# Side-chain replacements in a nanobody against a carrier domain-containing protein

The target was a carrier domain-containing protein from Streptomycetaceae.

Target sequence: MAELTEPGEPPRPSRPAAPRGPAASAGPGDPGALTGLVADVLRTPVEEVTEETGPATTSAWTSLRHVQIVSRVEQVYGIRFTGREARGCRTVGALRAALAGKLGAP

Starting nanobody, numbered sequentially along the chain: QVQLQESGGGLVQPGGSLRLSCAASGSISSFYEIGWYRQAPGKQRELVAAIVIDFGTGYADSVKGRFTISRDNAKNTVYLQMNSLKPEDTAVYYCTARNVETGRDYWGQGTQVTVSS

Computed backbone of the complex, before any changes:
Amino acid sequence: MAELTEPGEPPRPSRPAAPRGPAASAGPGDPGALTGLVADVLRTPVEEVTEETGPATTSAWTSLRHVQIVSRVEQVYGIRFTGREARGCRTVGALRAALAGKLGAP
Amino acid sequence: QVQLQESGGGLVQPGGSLRLSCAASGSISSFYEIGWYRQAPGKQRELVAAIVIDFGTGYADSVKGRFTISRDNAKNTVYLQMNSLKPEDTAVYYCTARNVETGRDYWGQGTQVTVSS
């Protein structure tokens, strides 16, 4: 398992929840995977999650849920956002764009 | 390099209170996210409280109303005030922080909280 910690630091950071669900089918090329991931963390029906969903459009997207969404995306897709990137993910659409940039980044 | 050191854990009876402290070796104002996770034996770590720039504070449902996260930037210290403690709050509690520029996570070594009669 790849560690993202610095040399001499404690073991890998805690994940909010293992991605192990009944169907751990999230993948980089599945557009619905991100929507489902966000819906799961927000405890919101998936059909209510849109590209405009974020703290400004739903009270479910609290600061704690934001941390959980970012962390789960990082875990599921094997990437790491900077703090600036995470701050900019104020909608599902922004999150999707940031993720795409990380997956295709040079 | 930043180091985080938790303190304030211990044994307490149900209904009691504890205040956890997390001292940082560097300025905590450079962190996007500061938080507390806990891990009970045989369970996965769970985020219980966080302070996030531009998003504010947040709490897990299981601790809302009982726990309060705060910070003192001048002392480079983060606190978790835990009131009305229950046996299910028994866990190792970890302080965490995420750097604004790199996204790097820093973790303390943990402090044990045991709630038992």

All structures and binding outcomes described here were predicted by computation rather than measured.

## Round 1: Tyr32Phe, Asp54Met, Asp105Glu

Carrying phenylalanine in place of Tyr32, methionine in place of Asp54 and glutamate in place of Asp105, the binder was greatly impaired in predicted binding. In CDR1, Tyr32 had hydrogen-bonded to target His66, while Asp54 in CDR2 and Asp105 in CDR3 had formed salt bridges with target Arg87 and Arg80. The variant could not be placed reliably, so the cause stayed uncertain, although methionine cannot form a salt bridge. The starting nanobody remained the working design.

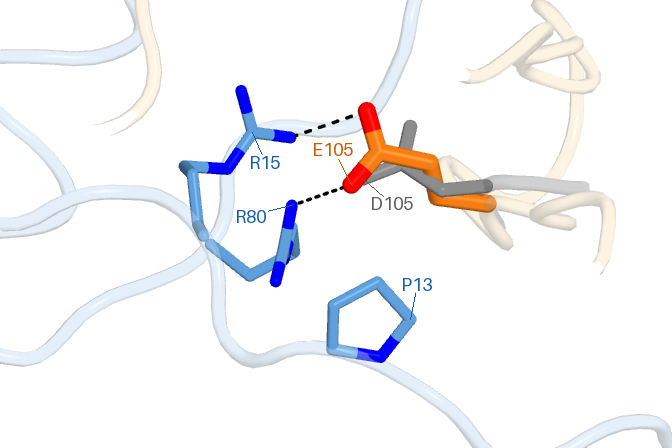
Asp105Glu with target Pro13, Arg15 and Arg80, showing the old side chain in gray, the new in orange and target residues in blue. The close-ups each come from a single predicted structure, whose polar contacts are dashed; some don't hold up in repeat predictions, and the text doesn't count them.

## Round 2: Tyr32Phe, Arg98Lys, Val100Glu

Introduced together, phenylalanine in place of Tyr32, lysine in place of Arg98 and glutamate in place of Val100 improved predicted binding. Phe32 lost the hydrogen bond but still lay against target Gly83, Ala86 and Arg87. In CDR3, Lys98 kept the salt bridge to target Glu74, shed arginine's closeness to the like-charged target Arg80, and bonded to the backbone of target Phe81. Glu100 retained backbone bonds to target Gly83 and Arg84 and added a salt bridge to Arg87.

The pose shifted, and binder Asp105 traded its bridge to target Arg80 for a place near Glu74. Better charge matching at 98 and 100 plausibly helped, though no replacement was isolated. All three were carried forward.

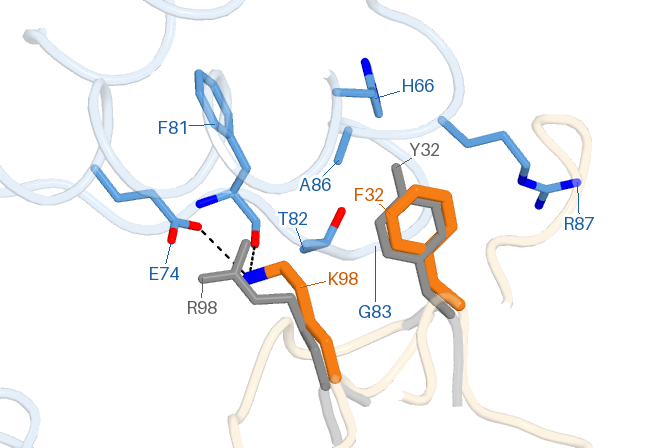
Tyr32Phe and Arg98Lys with target His66, Glu74, Phe81, Gly83 and Arg87.

## Round 3: Gly103Asn, Arg104Lys

Asparagine in place of Gly103 and lysine in place of Arg104: a worse binder by prediction. Both CDR3 residues had only grazed the target. Asn103 now leaned on target Arg80, Lys104 found no lasting partner, and binder Lys98 lost its bond to target Phe81. A side chain at 103 may have disturbed the loop. Neither replacement was kept.

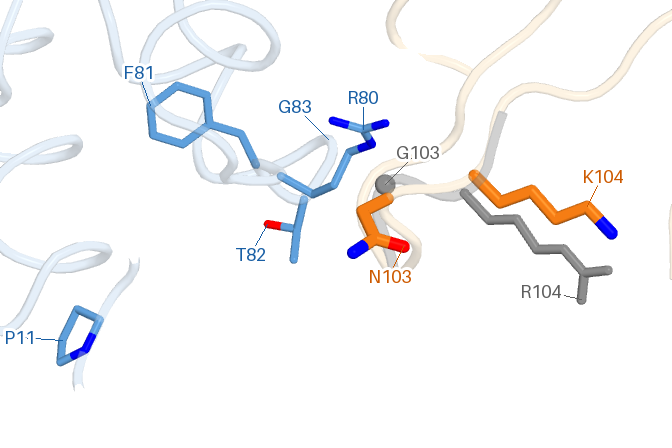
Gly103Asn and Arg104Lys with target Pro11 and Arg80 through Gly83.

## Round 4: Glu101Ser, Arg104Phe

With serine in place of Glu101 and phenylalanine in place of Arg104, the binder was expected to bind less well than the working design. Ser101, like the glutamate, merely brushed target Thr82 and Arg84. Phe104 gained contact with target Arg12, but the pose moved and binder Glu100 stopped resting against target Arg84. These mixed changes offered no clear explanation, and the pair was dropped.

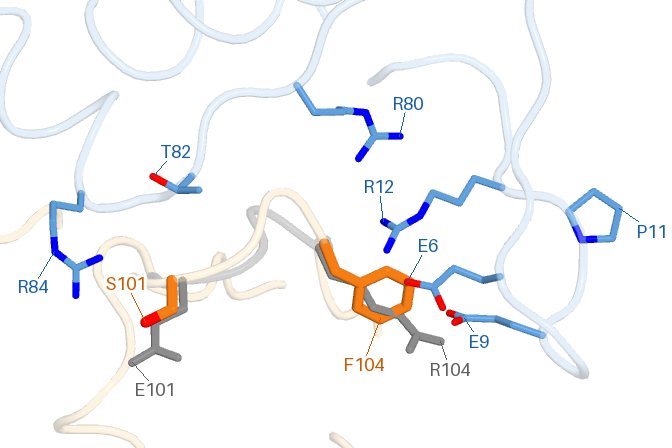
Arg104Phe and Glu101Ser with target Arg12, Arg80, Thr82 and Arg84.

## Round 5: Phe32Tyr, Lys98Ser

Tyrosine in place of Phe32, together with serine in place of Lys98, was a predicted setback. Tyr32 regained its hydrogen bond to target His66, and in the shifted pose binder Asp105 again paired with target Arg80. Short, uncharged Ser98, however, held neither target Glu74 nor Phe81, which probably outweighed those gains. The working design stood.

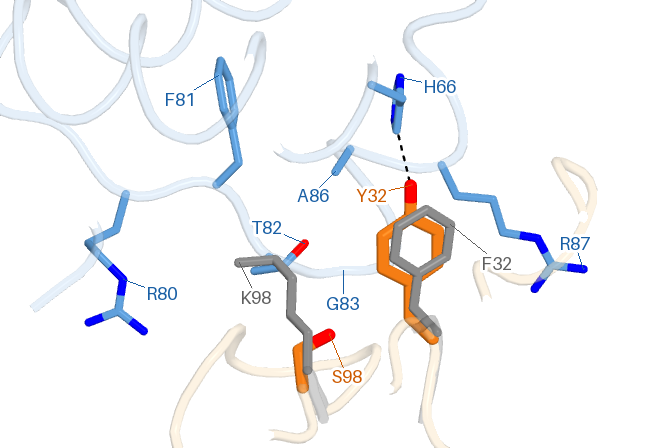
Phe32Tyr and Lys98Ser with target His66, Phe81, Gly83 and Arg87.

## Round 6: Lys98Tyr, Asn99Asp

Tyrosine in place of Lys98 and aspartate in place of Asn99: a much worse binder in the model. Lys98 had supplied the charge facing target Glu74, and Asn99 a backbone bond to target Gly83. No dependable pose emerged, so the two effects could not be separated. Both replacements were discarded.

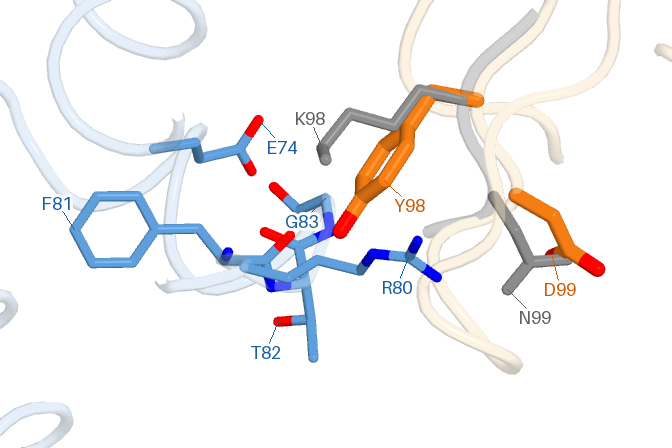
Lys98Tyr and Asn99Asp, laid onto the earlier pose, with target Glu74 and Arg80 through Gly83.

## Round 7: Ile53Val, Thr57Ile

Carrying valine in place of Ile53 and isoleucine in place of Thr57, both in CDR2, the binder improved in computed binding. The smaller Val53 still lay against target Arg87, and Ile57 touched target Ser63 as lightly as threonine had. Neighbouring binder Asp54 gained a salt bridge to target Arg90, so the benefit may have been indirect. Both entered the working design.

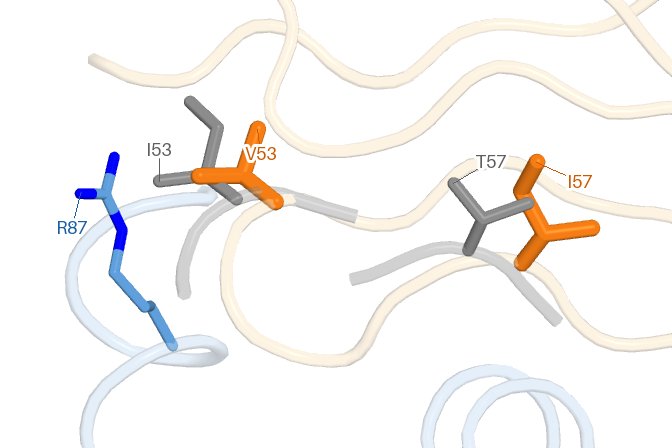
Ile53Val and Thr57Ile with target Arg87.

## Round 8: Lys98Glu

Introduced alone, glutamate in place of Lys98 was a large setback for predicted binding. Instead of holding target Glu74 and Phe81, the side chain paired with target Arg15, and binder Phe32 came away from target His66, Ala86 and Arg87. Repulsion from Glu74 was the likely cause, and a new salt bridge elsewhere did not compensate. Lysine stayed.

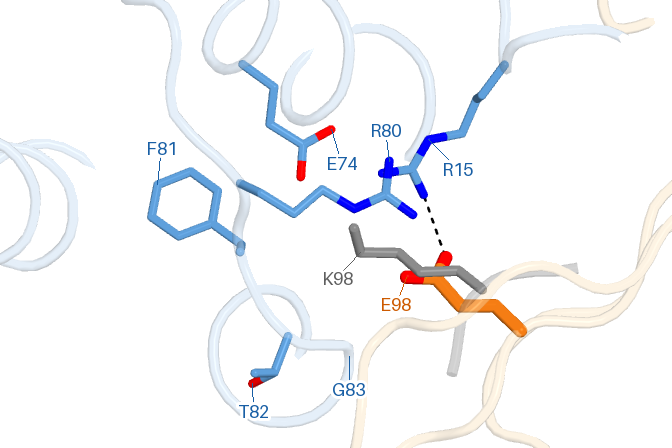
Lys98Glu with target Arg15, Glu74, Arg80 and Phe81.

## Round 9: Asp105Glu

Glutamate in place of Asp105: essentially no change in predicted binding. Either acid sat near the like-charged target Glu74, so the extra length relieved nothing, and binder Phe32 lost contact with target His66 at no evident cost. Aspartate was retained.

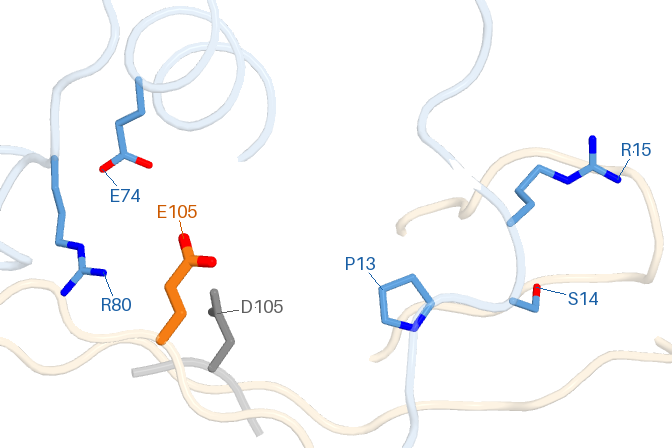
Asp105Glu with target Arg15, Glu74 and Arg80.

## Round 10: Thr96Met, Thr102Arg

With methionine in place of Thr96 and arginine in place of Thr102, the binder was impaired in modelled binding. Position 96, at the base of CDR3, made no persistent target contact before or after. Thr102 had skimmed target Arg80 and Thr82, and Arg102 only skimmed Phe81 through Gly83. The pose shifted, but the contacts did not explain the decline. Neither was kept.

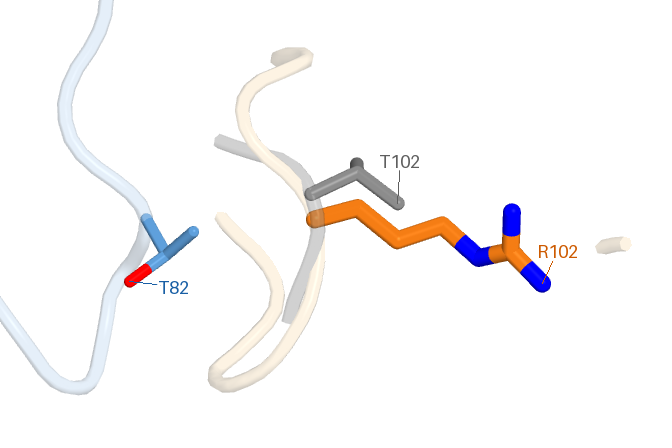
Thr102Arg with target Thr82.

## Round 11: Asn99Asp, Gly103Arg

Introduced together, aspartate in place of Asn99 and arginine in place of Gly103 were a severe predicted setback. Asp99 preserved the backbone bond to target Gly83. Unlike the lightly touching glycine, Arg103 pressed on target Thr82 and bonded through its backbone to target Arg80, but it brought positive charge close to target Lys102. Binder Phe32 and Asp54 also lost packing contacts. The working design was unchanged.

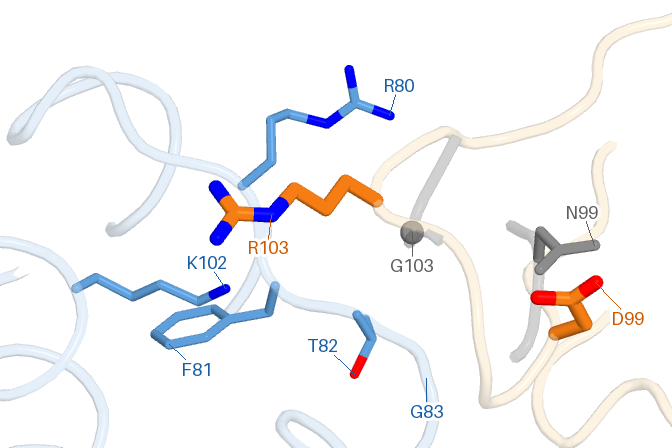
Gly103Arg and Asn99Asp with target Arg80 through Gly83 and Lys102.

## Round 12: Asn99Asp

Aspartate in place of Asn99, by itself: a better binder by prediction. The backbone bond to target Gly83 was the same, so contacts did not account for the gain, though negative charge may have suited this arginine-rich surface. The result pointed to Arg103 as the liability in round 11, and showed how a helpful replacement can be masked by its companion. Asp99 was carried forward.

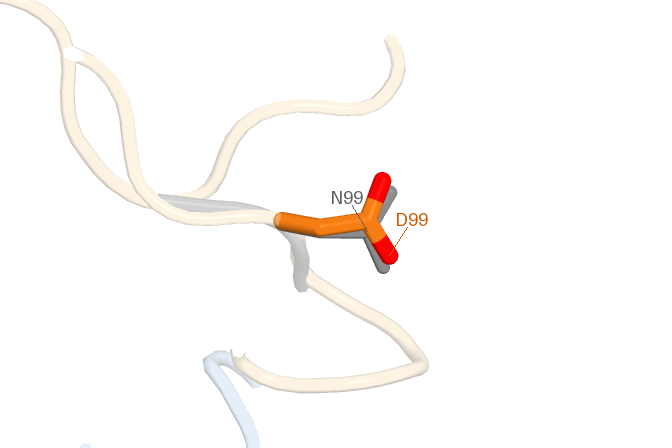
Asn99Asp, with the old binder laid onto the new pose and no target residue close enough to draw.

## Round 13: Val53Asn, Gly103Arg

Carrying asparagine in place of Val53 and arginine in place of Gly103, the binder fell far below the working design in predicted binding. Polar Asn53 gave up valine's close contact with target Arg87. Arg103 engaged target Arg80 and Thr82 but again approached target Lys102, and in the shifted pose binder Lys98 lost its bridge to target Glu74. Added contacts had apparently displaced more useful ones. Both were rejected.

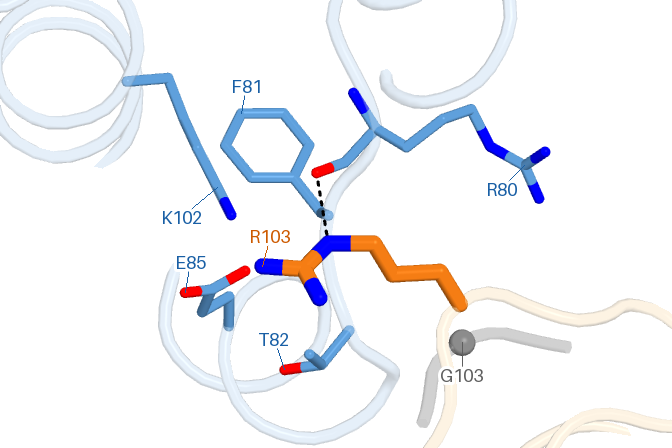
Gly103Arg with target Arg80, Thr82 and Lys102, the old binder laid onto the new pose.

## Round 14: Glu101Asp

Aspartate in place of Glu101 was a neutral change for computed binding. In the working design, Glu101 now formed a salt bridge with target Arg84, and the shorter acid did likewise, suggesting that length mattered little here. Glutamate stayed.

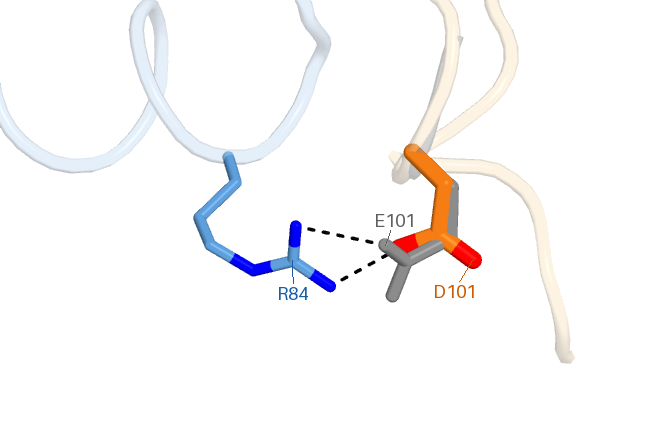
Glu101Asp with target Arg84, the old binder laid onto the new pose.

## Round 15: Phe32Lys, Ala50Trp, Gly103His

Lysine in place of Phe32, tryptophan in place of Ala50 and histidine in place of Gly103: a far worse predicted binder. Of the ring's partners, target His66, Gly83, Ala86 and Arg87, Lys32 kept only the arginine. In CDR2, Ala50 had grazed target Leu64, whereas Trp50 lay against Ser63 and Val67. His103 rested on target Arg80. The pose moved, and binder Val53 and Asp54 lost their packing against target Arg87. Either added bulk or the missing ring could have been responsible, and none was kept.

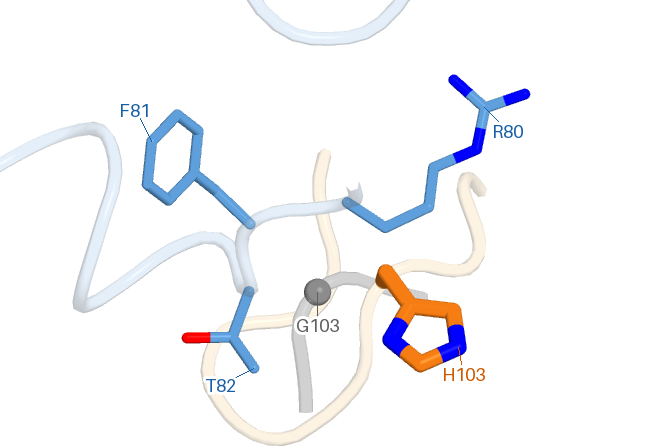
Gly103His with target Arg80, Phe81 and Thr82, the old binder laid onto the new pose.

## Round 16: Glu33Thr, Lys98Tyr, Glu101Asp

With threonine in place of Glu33, tyrosine in place of Lys98 and aspartate in place of Glu101, the binder was predicted to bind more weakly. Thr33 loosened the CDR1 contact with target Val67, while Asp101, already neutral alone, kept its bridge to target Arg84. Tyr98 reached both target Glu74 and Phe81 but offered Glu74 only an uncharged hydrogen bond. As in earlier rounds, this position seemed to need a positive charge. The working design stood.

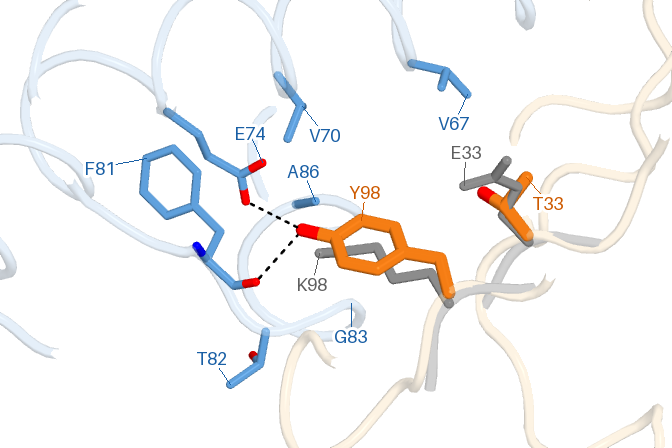
Lys98Tyr and Glu33Thr with target Val67, Glu74, Phe81 and Gly83, the old binder laid onto the new pose.

## Round 17: Phe32Leu, Phe55Asn, Gly58Ala

Introduced together, leucine in place of Phe32, asparagine in place of Phe55 and alanine in place of Gly58 were a major setback in the prediction. Phe55 in CDR2 had spanned target Pro55, Ser63, His66, Arg87 and Arg90, while Gly58 had only brushed Ser63 and Leu64. Removing two broadly packed rings was a plausible cause, but the variant had no trustworthy pose to examine. It was set aside.

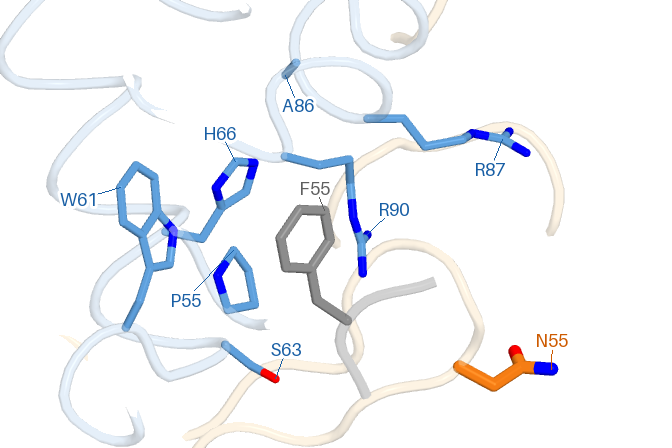
Phe55Asn, laid onto the earlier pose, with target Pro55, Ser63, His66, Arg87 and Arg90.

## Round 18: Phe32Leu, Gly103Met

Leucine in place of Phe32 and methionine in place of Gly103: a much poorer modelled binder. Leu32 kept target Gly83 and Arg87 but missed His66 and Ala86. Met103 settled against target Arg80 through Gly83, yet the pose shifted, binder Lys98 lost both its bonds, and binder Asp99 lost its backbone bond. Even an uncharged side chain at 103 appeared to crowd the loop, though Leu32 may have contributed. Neither was kept.

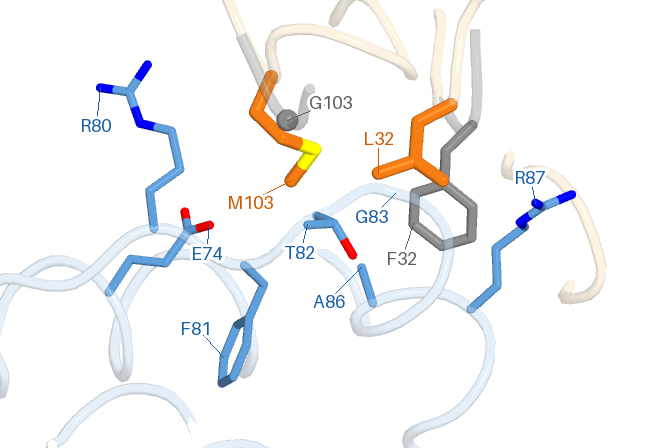
Gly103Met and Phe32Leu with target Glu74, Arg80, Gly83 and Arg87.

## Round 19: Glu33Ser, Asp99Ser

Carrying serine in place of both Glu33 and Asp99, the binder improved in predicted binding. Ser33 only grazed target Val67, Ser99 kept the backbone bond to target Gly83, and binder Glu101 lost its bridge to target Arg84. Removing a charge beside a hydrophobic valine may have helped, but the contacts did not explain the gain, and negative charge at 99 was evidently not essential. Both serines were kept.

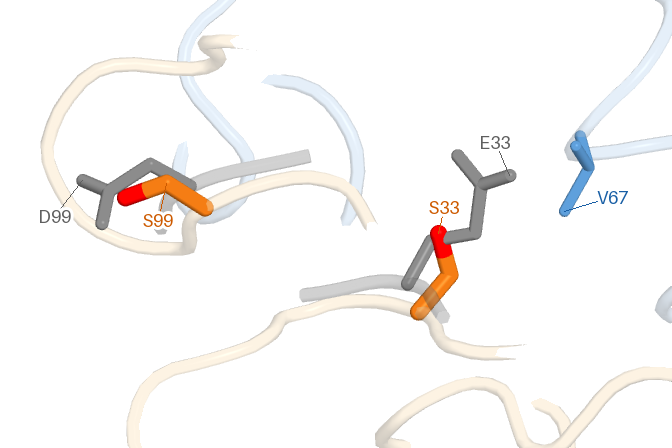
Asp99Ser and Glu33Ser with target Val67.

## The resulting design

The design from round 19 was the best overall, with a confidently modelled interface and far better predicted binding than the start. It carried the new residues Phe32, Ser33, Val53, Ile57, Lys98, Ser99 and Glu100.

Final sequence: QVQLQESGGGLVQPGGSLRLSCAASGSISSFFSIGWYRQAPGKQRELVAAIVVDFGIGYADSVKGRFTISRDNAKNTVYLQMNSLKPEDTAVYYCTAKSEETGRDYWGQGTQVTVSS

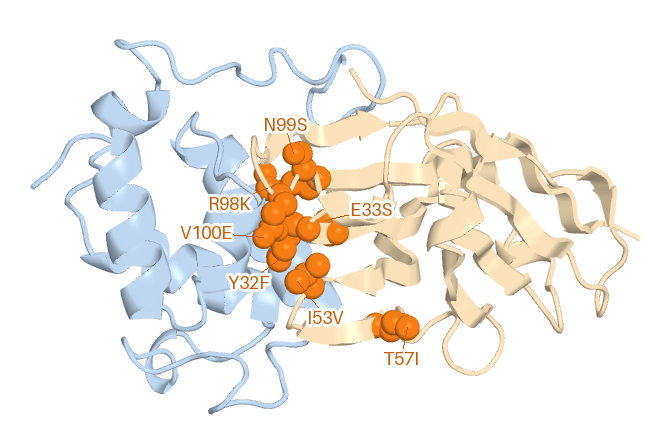
The final complex, with the target pale blue, the binder pale orange and side chains differing from the start as orange spheres.

## What the predictions favored

The predictions favored aromatic rings at binder positions 32 and 55, both lying against the helical target residues His66 and Arg87. Target Arg87 also took hydrophobic packing from binder Val53 and salt bridges from binder Asp54 and Glu100, while binder Leu47 and Val52 covered target Ser63, Leu64 and Val67.

In CDR3, the clearest preference was for a positive side chain at 98, with lysine reaching target Glu74 and the Phe81 backbone. Binder positions 99 and 100 held target Gly83 and Arg84 through backbone bonds. Serine at 33 and 99 was favored as a pair, and either acid served at 101 and 105.

The predictions argued against an acid at 98, against losing the rings, and against any side chain tried in place of Gly103, although the last two lessons came from combined replacements. New contacts did not pay when the binder's hold on target Glu74, Gly83 or Arg87 was loosened.